Client: The target is a nucleotidyltransferase from Cyanobacteriota.

Target sequence: MAATIQKLATAFPLPYEQLVDFCESWEVTELALFGSILRDDFGPESDIDFLVTFAPNSHRSLLDLVKMEQQLENLLCRKVDLITKKSIEQSHNWIRRQAILDTAQVIYAT

Starting minibinder sequence: MKIVKLSMSPEEFLERVRRKYPPLSEEEKNLRFKNLEEVKKKHKDEFEKYKIEIVEYIEPIKDEDGNIEFLVVDKKGNFFLIYLTPKDLQ

The predicted pose of the binder on its target:
Amino acid sequence: MAATIQKLATAFPLPYEQLVDFCESWEVTELALFGSILRDDFGPESDIDFLVTFAPNSHRSLLDLVKMEQQLENLLCRKVDLITKKSIEQSHNWIRRQAILDTAQVIYAT
Amino acid sequence: MKIVKLSMSPEEFLERVRRKYPPLSEEEKNLRFKNLEEVKKKHKDEFEKYKIEIVEYIEPIKDEDGNIEFLVVDKKGNFFLIYLTPKDLQ
Repeated sequence: MAATIQKLATAFPLPYEQLVDFCESWEVTELALFGSILRDDFGPESDIDFLVTFAPNSHRSLLDLVKMEQQLENLLCRKVDLITKKSIEQSHNWIRRQAILDTAQVIYAT
Repeated sequence: MKIVKLSMSPEEFLERVRRKYPPLSEEEKNLRFKNLEEVKKKHKDEFEKYKIEIVEYIEPIKDEDGNIEFLVVDKKGNFFLIYLTPKDLQ
């Protein structure tokens, strides 16, 4: 397994080594940031938005996703919105889908 | 079919799920409860294996893959998630 880490200069500093541990424990293949953390309007009340990808044909229950979100919130001491790339690709809201997929910045990939 | 005992607060679980998924229409809820009743009949031995006597159906939930998850409570007050795939519904 050869992971690629891309550290971004964001207004909210991220604990990349702990994020790598998180990704390994859940068998994440790609983790990306999107939303206001990548923009100048990120503030004290902003959520940290993550886009997560798993291996093809892997299955995550809603309980798994909730646990992952809680773990990230505990790690970052900040509200987290964790969404899967699969759910966004299937979204009928094409404006939101385009905005997220076009702007997301990958920070972990295998 | 997968059955998982809920190890976190059902209120917190539902709060997080509802933030991601809008409420189901009445028609969608009725279909999901009907499907669960059919699954209970098909998989009677499995429900008996886990010693689950469902007293109340709390909420049916549709996940991002189209699978159906039900939050239920048993006679002892334990909460479970029952996870159904499209194959389980055939």

Consultant: The structures and binding effects discussed here are all computed predictions, not experimental findings.

Client: Binder Met8 rests against target Leu63 and Val66, binder Asp65 pairs with target Lys86, and binder Glu69 touches target Ser61 and Leu62, hydrogen-bonding to the latter's backbone. How do you rate Met8→Arg/Asp65→Glu/Glu69→Gln?

Consultant: Very harmful, most likely. No reliable bound structure emerges, so the starting design remains the baseline. A charge beside nonpolar target residues may be costly, but the three changes cannot be separated.

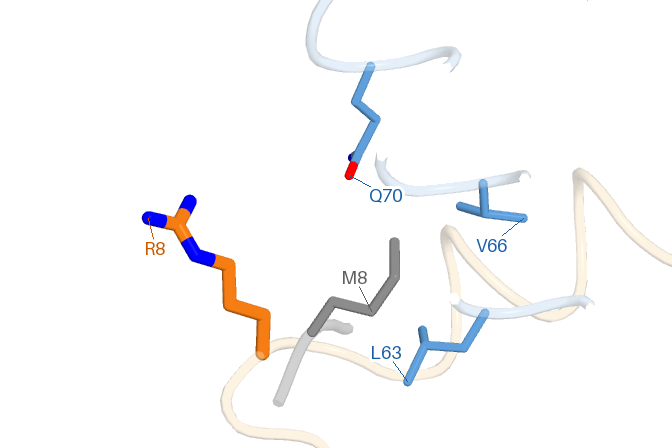
Met8→Arg overlaid on the earlier pose near Leu63, Val66 and Gln70, with the old side chain gray, the new one orange and target residues blue. These views use one predicted model apiece and draw its polar contacts as dashes; some don't hold up in repeat predictions, and the text doesn't count them.

Client: Binder Lys20 forms salt bridges with target Glu69 and Asp81 and a hydrogen bond to the target's Leu82 backbone. What's the likely effect of Lys20→Tyr?

Consultant: A predicted loss in binding, with no dependable placement. Tyrosine lacks the positive charge that presumably suits this acidic spot.

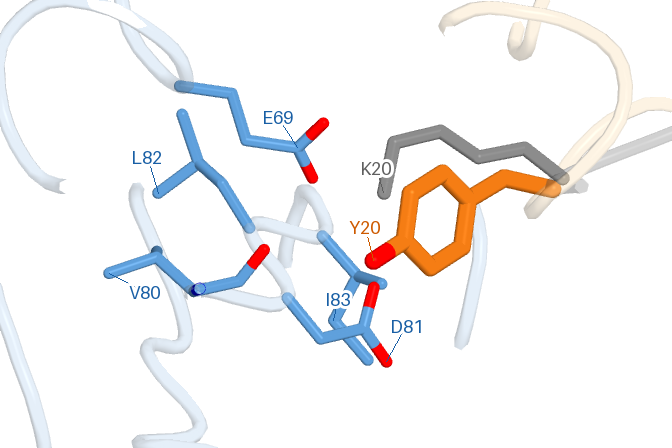
Lys20→Tyr overlaid on the earlier pose, near target Glu69, Asp81 and Leu82.

Client: Binder Lys2 has no steady contact, Glu12 hydrogen-bonds to target Gln70, and Arg16 lies across target Val66 and Gln70 while pairing with target Glu69 and Glu73. What is the net effect of Lys2→Pro/Glu12→Asp/Arg16→Gln?

Consultant: A large net loss in predicted binding, and the pose is uncertain. Glutamine cannot form arginine's salt bridges, though the shorter acid or a proline within a strand could also hurt.

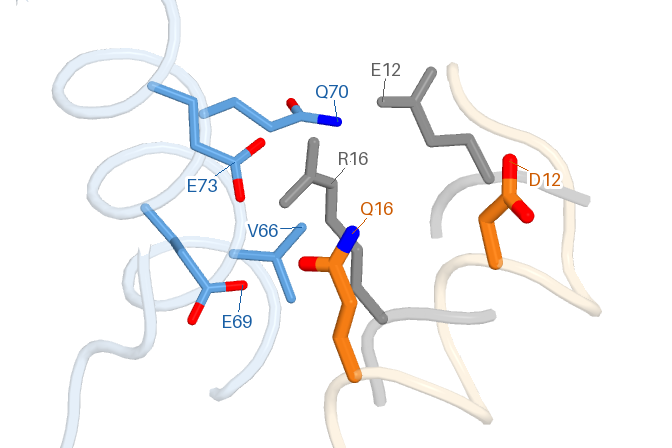
Arg16→Gln and Glu12→Asp beside target Val66, Glu69, Gln70 and Glu73.

Client: Rate Arg16→Val, which replaces that same salt-bridging arginine on its own.

Consultant: Harmful, the predictions suggest, and the binder finds no clear position. Valine is short, uncharged and a poor helix former, any of which may matter.

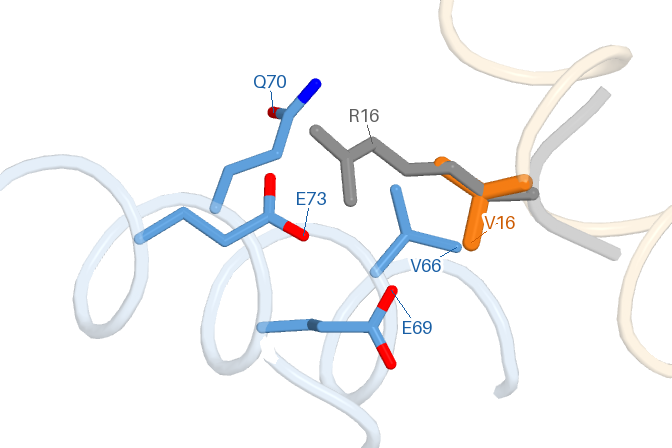
Arg16→Val beside target Val66, Glu69, Gln70 and Glu73.

Client: Phe13, in the binder's first helix, nestles against target Leu62, Leu63 and Val66. What should I expect from Phe13→Ser?

Consultant: A large predicted loss, without a trustworthy complex. Small, polar serine probably leaves this hydrophobic patch poorly covered.

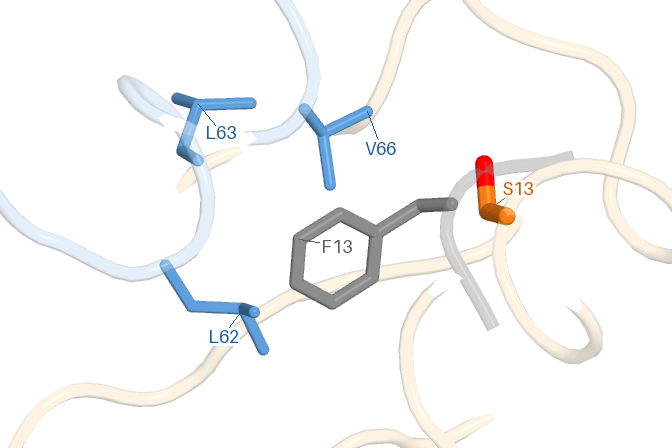
Phe13→Ser with target Leu62, Leu63 and Val66.

Client: Binder Leu6 touches target Leu63, Tyr21 touches target Leu62, and Arg16 reaches the target glutamates. What is the net result of Leu6→Met/Arg16→Tyr/Tyr21→Phe?

Consultant: A net loss in modelled binding, with the new contacts unresolved. Losing arginine is a plausible cause, though it is not isolated here.

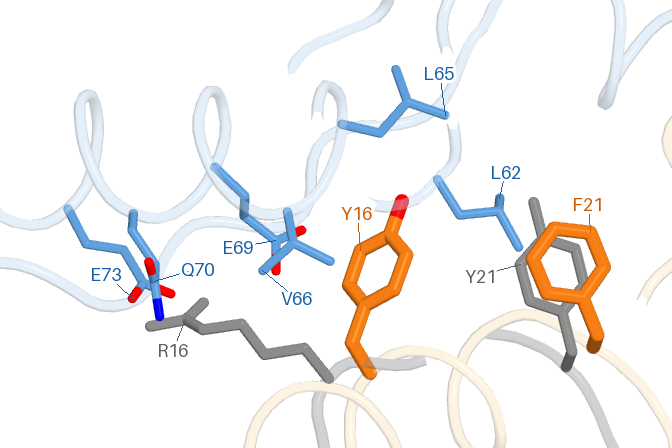
Arg16→Tyr and Tyr21→Phe near target Leu62, Val66, Glu69 and Glu73.

Client: Binder Glu64 hydrogen-bonds to target Thr84 and touches target Ser87, while binder Tyr21 and Glu69 both meet target Leu62. How does Tyr21→Phe/Glu64→Asp/Glu69→Phe rate?

Consultant: It is expected to be harmful, and no convincing pose appears. Each change removes or pulls back a polar group, so lost hydrogen bonding may contribute.

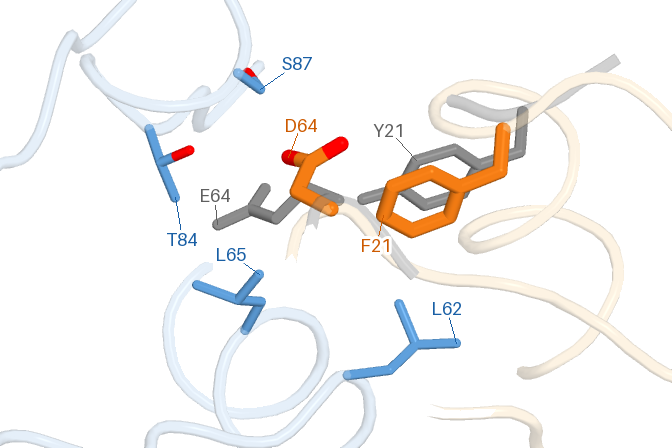
Glu64→Asp and Tyr21→Phe near target Leu62, Thr84 and Ser87.

Client: Binder Arg16 pairs with both target Glu69 and Glu73, and lysine carries the same charge. What's the likely effect of Arg16→Lys?

Consultant: A loss in predicted binding, with the complex too uncertain to describe. Charge alone seems insufficient. Arginine's broad guanidinium group may span two acids in a way that lysine's single amino group does not here.

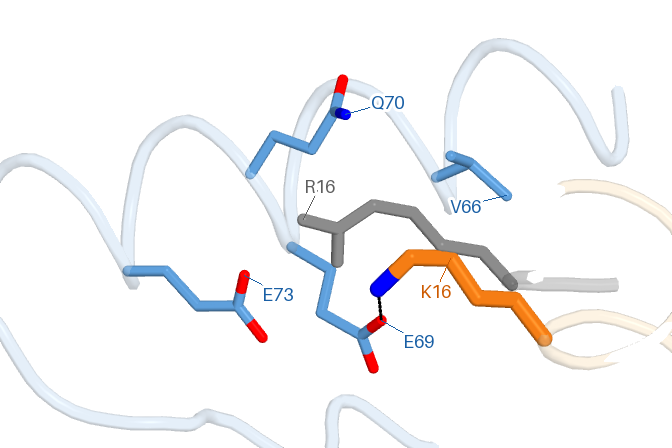
Arg16→Lys beside target Val66, Glu69, Gln70 and Glu73.

Client: Tyr83, on the binder's fourth strand, only grazes target His59. What is the net effect of Tyr83→Phe?

Consultant: A net gain in predicted binding, making this the new baseline. Phe83 just brushes target Ser61, and binder Asp65 gains a hydrogen bond to target His59. The ring's own contacts explain little, but removing the hydroxyl may let neighboring groups settle better.

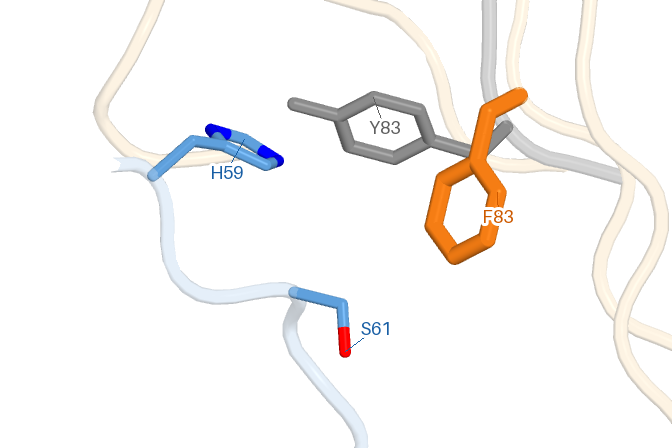
Tyr83→Phe beside target His59 and Ser61.

Client: In this baseline, Ser7 sits in a binder loop and hydrogen-bonds to target Lys67. How do you rate Ser7→Asp?

Consultant: Neutral, according to the predictions, so the baseline keeps serine. Asp7 forms a salt bridge with target Lys67, and binder Val17 comes into contact with target Leu62. Trading one polar interaction for another may bring little, particularly where water competes for the charges.

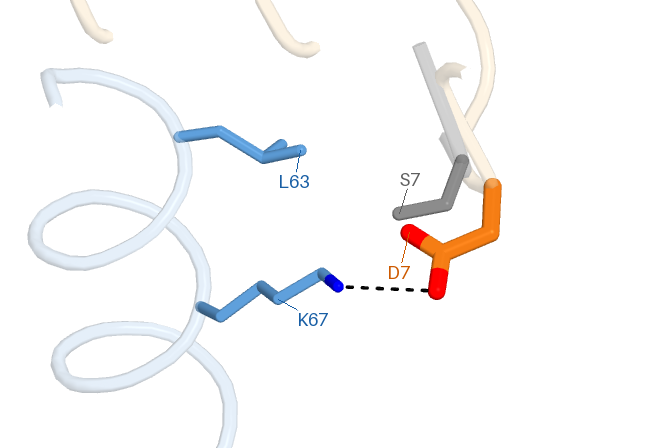
Ser7→Asp near target Leu63 and Lys67.

Client: Binder Glu12 hydrogen-bonds to target Gln70, binder Asp65 engages target His59 and Lys86, and binder Glu69 bonds to the target's Leu62 backbone. What's the likely effect of Glu12→Thr/Asp65→Phe/Glu69→Trp?

Consultant: A large loss in computed binding, and no credible bound arrangement. Three acids with polar partners disappear together, and two bulky rings may crowd the interface. No single change can be assigned the loss.

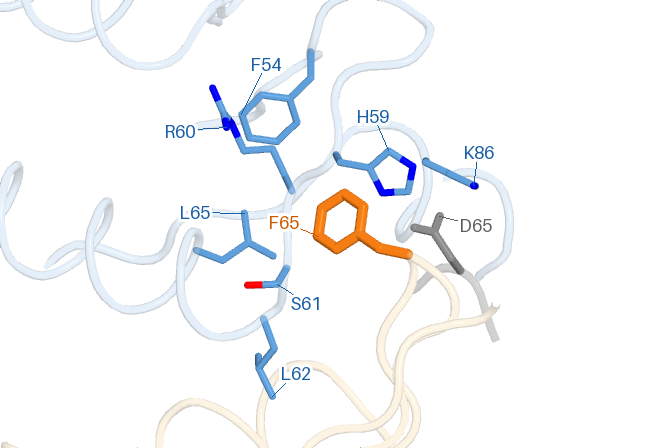
Asp65→Phe near target His59, Ser61, Leu62 and Lys86.

Client: Arg32, in the binder's second helix, has no lasting contact with the target. On the binder's strands, Glu69 bonds to the backbone of target Leu62, and Leu81 leans on target Leu63. What is the net effect of Arg32→Phe/Glu69→Asn/Leu81→Val?

Consultant: A net gain in modelled binding, and all three changes enter the baseline. Asn69 keeps the backbone hydrogen bond, Val81 still meets target Leu63, and Phe32 has no regular partner. Binder Val4, Val17 and Asp65 gain packing against target Leu63, Leu62 and Lys86, respectively. Meanwhile, binder Ser7 loses its bond to target Lys67, binder Phe13 leaves target Leu62, and binder Glu64 sits less closely against target Thr84. The shorter side chains may let the sheet settle differently around the two leucines, though the credit belongs to the combination.

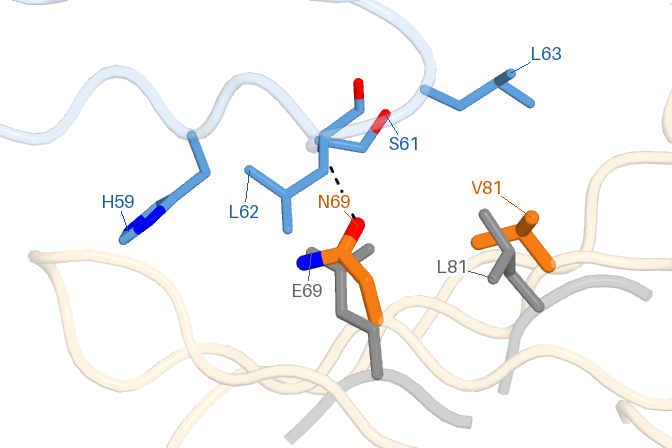
Glu69→Asn and Leu81→Val near target Ser61, Leu62 and Leu63.

Client: Binder Phe83 now lies against target His59, Arg60 and Ser61. Binder Glu53, in a loop, and Ile58, in the second strand, make no consistent contact. Rate Glu53→Pro/Ile58→Asp/Phe83→His.

Consultant: Very harmful, by prediction. His83 retains only target Ser61, although binder Arg19 gains a salt bridge with target Glu69. The smaller, more polar ring may cover that target loop less well. The proline and the new acid could also disturb the binder's own fold.

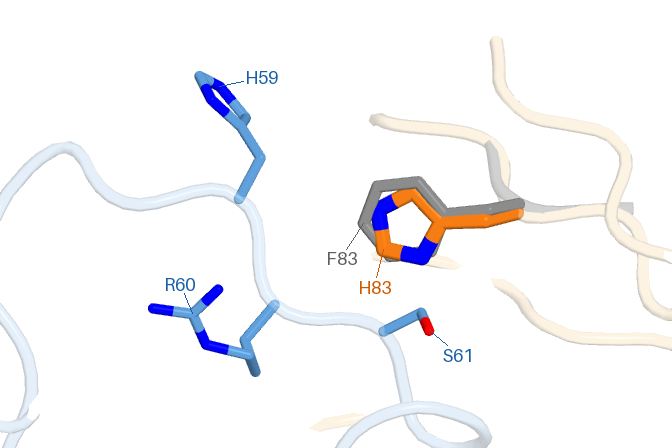
Phe83→His beside target His59, Arg60 and Ser61.

Client: Glu64, in a binder loop, hydrogen-bonds to target Thr84 and touches target Lys86 and Ser87. Binder Asn69 holds the target's Leu62 backbone, and binder Ile58 has no steady partner. What should I expect from Ile58→Thr/Glu64→Asp/Asn69→Tyr?

Consultant: A large predicted loss. Asp64 bonds to target Ser87 instead of Thr84 and touches target Gln90. Tyr69 keeps the backbone bond and adds target Ser61, while Thr58 stays out of contact. Binder Arg19 and Lys20 pick up target Glu69 and Leu62, respectively, but binder Leu6 loses target Leu63, and binder Ile61 and Asp63 lose target Leu62. That disturbed packing around the leucines probably outweighs the additions.

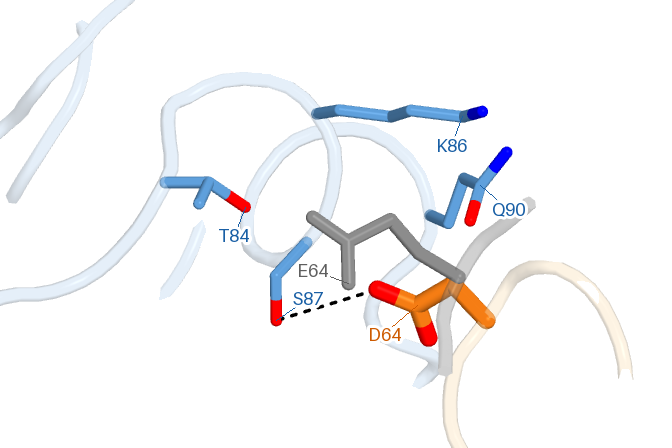
Glu64→Asp beside target Thr84, Lys86, Ser87 and Gln90.

Client: Binder Phe13 covers target Leu63 and Val66, Arg16 bridges the two target glutamates, and Asn69 bonds to target Leu62. What is the net result of Phe13→Asn/Arg16→Tyr/Asn69→Asp?

Consultant: A large net loss in computed binding, with no reliable pose. This fits the earlier single changes at binder positions 13 and 16, since hydrophobic cover and salt bridges are removed at once. It says little about Asp69 itself.

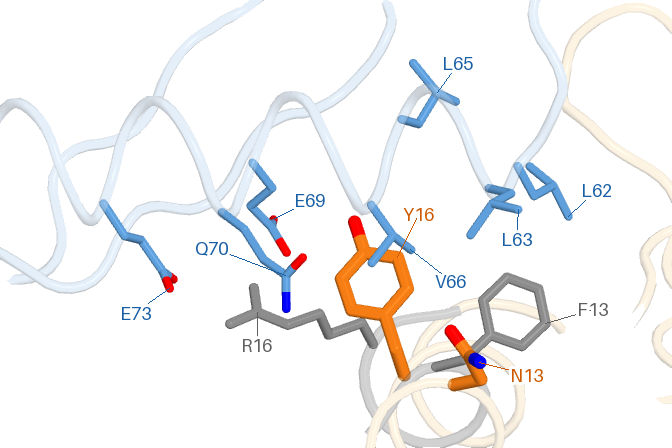
Arg16→Tyr and Phe13→Asn overlaid on the earlier pose, near target Leu63, Val66, Glu69 and Glu73.

Client: How do you rate Glu12→Pro/Phe13→Met/Asn69→His? These binder positions currently meet target Gln70, the Leu63 and Val66 patch, and the Leu62 backbone, respectively.

Consultant: It is expected to be very harmful, and the binder's placement is unclear. Proline may disrupt the first helix, and flexible methionine may be a poor substitute for the flat ring. Histidine's part cannot be separated from theirs.

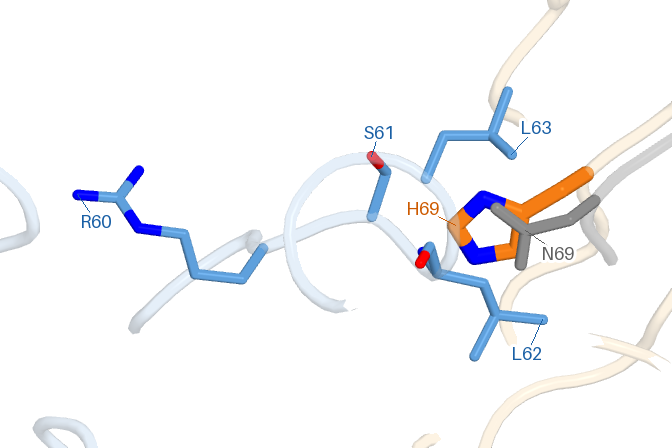
Asn69→His near target Arg60, Ser61, Leu62 and Leu63.

Client: In the present baseline, binder Arg16 still touches target Val66 and Gln70 and pairs with target Glu69 and Glu73. What's the likely effect of Arg16→Lys here?

Consultant: A large loss in predicted binding. Lys16 keeps target Val66 and the salt bridge to target Glu69, but loses target Gln70 and Glu73. As this is the only change, it supports the idea that arginine's reach and shape matter beyond its charge.

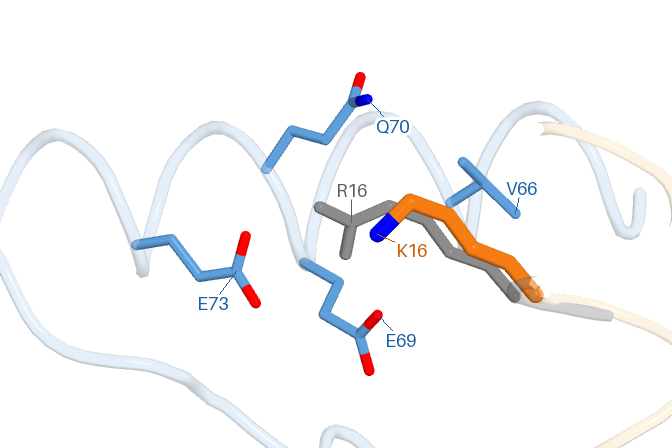
Arg16→Lys with target Val66, Glu69, Gln70 and Glu73.

Client: Val4, on the binder's first strand, touches target Leu63. Binder Ser7 now has no steady contact, nor does Val73 on the third strand. What is the net effect of Val4→Ser/Ser7→Asp/Val73→Gln?

Consultant: A net gain in predicted binding, and this variant becomes the baseline. Asp7 pairs with target Lys67, and binder Arg19 with target Glu69. Ser4 only skims target Leu63, and Gln73 has no lasting contact. The salt bridges may help, but Ser7→Asp alone is neutral in the earlier baseline, so the gain may depend on the accompanying changes or on Ser7 having lost its hydrogen bond.

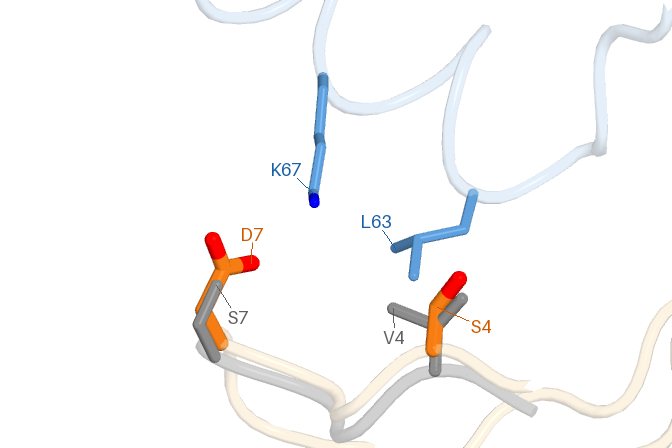
Val4→Ser and Ser7→Asp near target Leu63 and Lys67.

Client: With binder Ser4 skimming target Leu63, Asp7 paired with target Lys67, and Asn69 bonded to target Leu62, rate Ser4→Thr/Asp7→Ser/Asn69→Glu.

Consultant: Very harmful, the predictions indicate. Thr4 rests on target Leu63, and binder Glu69 touches target Ser61 and bonds to the backbones of both target leucines. However, Ser7 has no partner, binder Lys2 loses a salt bridge to target Asp64, and binder Leu6 and Asp65 lose packing against target Leu63 and Lys86, respectively. The extra backbone bond apparently does not repay those losses.

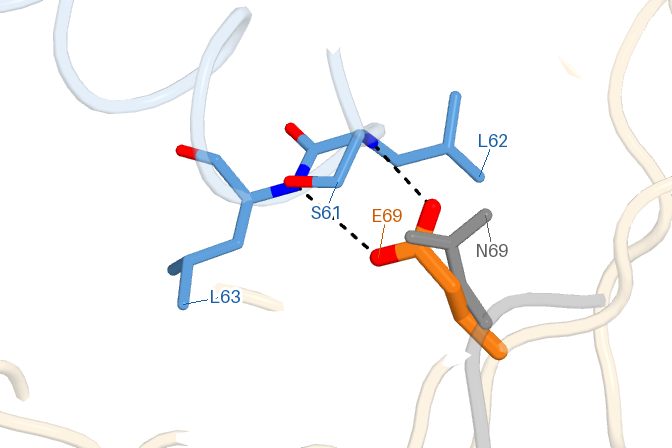
Asn69→Glu beside target Ser61, Leu62 and Leu63.

Client: Which design comes out best overall?

Consultant: The one carrying Val4→Ser/Ser7→Asp/Arg32→Phe/Glu69→Asn/Val73→Gln/Leu81→Val/Tyr83→Phe. Its predicted binding is far better than the starting design's, and its interface is modelled with confidence.

Final sequence: MKISKLDMSPEEFLERVRRKYPPLSEEEKNLFFKNLEEVKKKHKDEFEKYKIEIVEYIEPIKDEDGNINFLVQDKKGNFFVIFLTPKDLQ

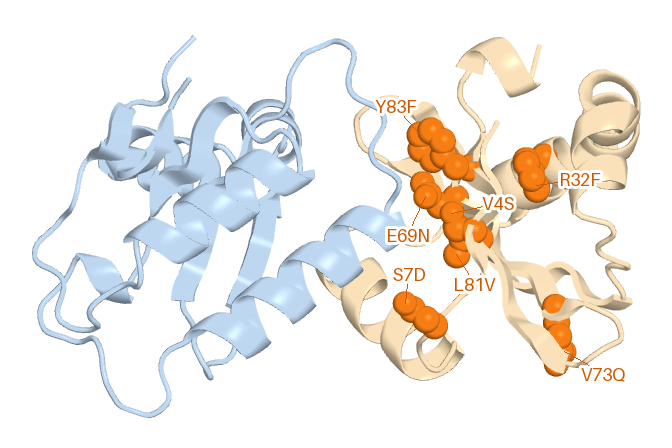
The whole final complex, with the target pale blue, the binder pale orange and side chains that differ from the start shown as orange spheres.

Client: What does this target want from a binder?

Consultant: The predictions favor nonpolar cover over target Leu62, Leu63 and Val66. Binder Phe13 is central to it, supported by Leu6, Met8, Val17, Tyr21, Ile61 and Val81. Beside that patch, they favor positive side chains facing target Glu69, Glu73 and Asp81, specifically arginine at binder position 16 and lysine at 20. Single changes give direct support for positions 13, 16 and 20, and for phenylalanine over tyrosine at 83.

Around the edge, the best design has Asp7 facing target Lys67, Glu64 reaching target Thr84, Asp65 pairing with target Lys86, and a compact Asn69 bonding to the target's Leu62 backbone. These preferences are less certain because they rest on combined changes.

The predictions argue against a small polar residue at binder position 13, tyrosine at 20, and replacing Arg16, even with lysine. Variants with rings at binder position 69 or with new prolines also fare poorly, though always alongside other changes. An added contact is not expected to help much if existing packing and salt bridges are lost with it.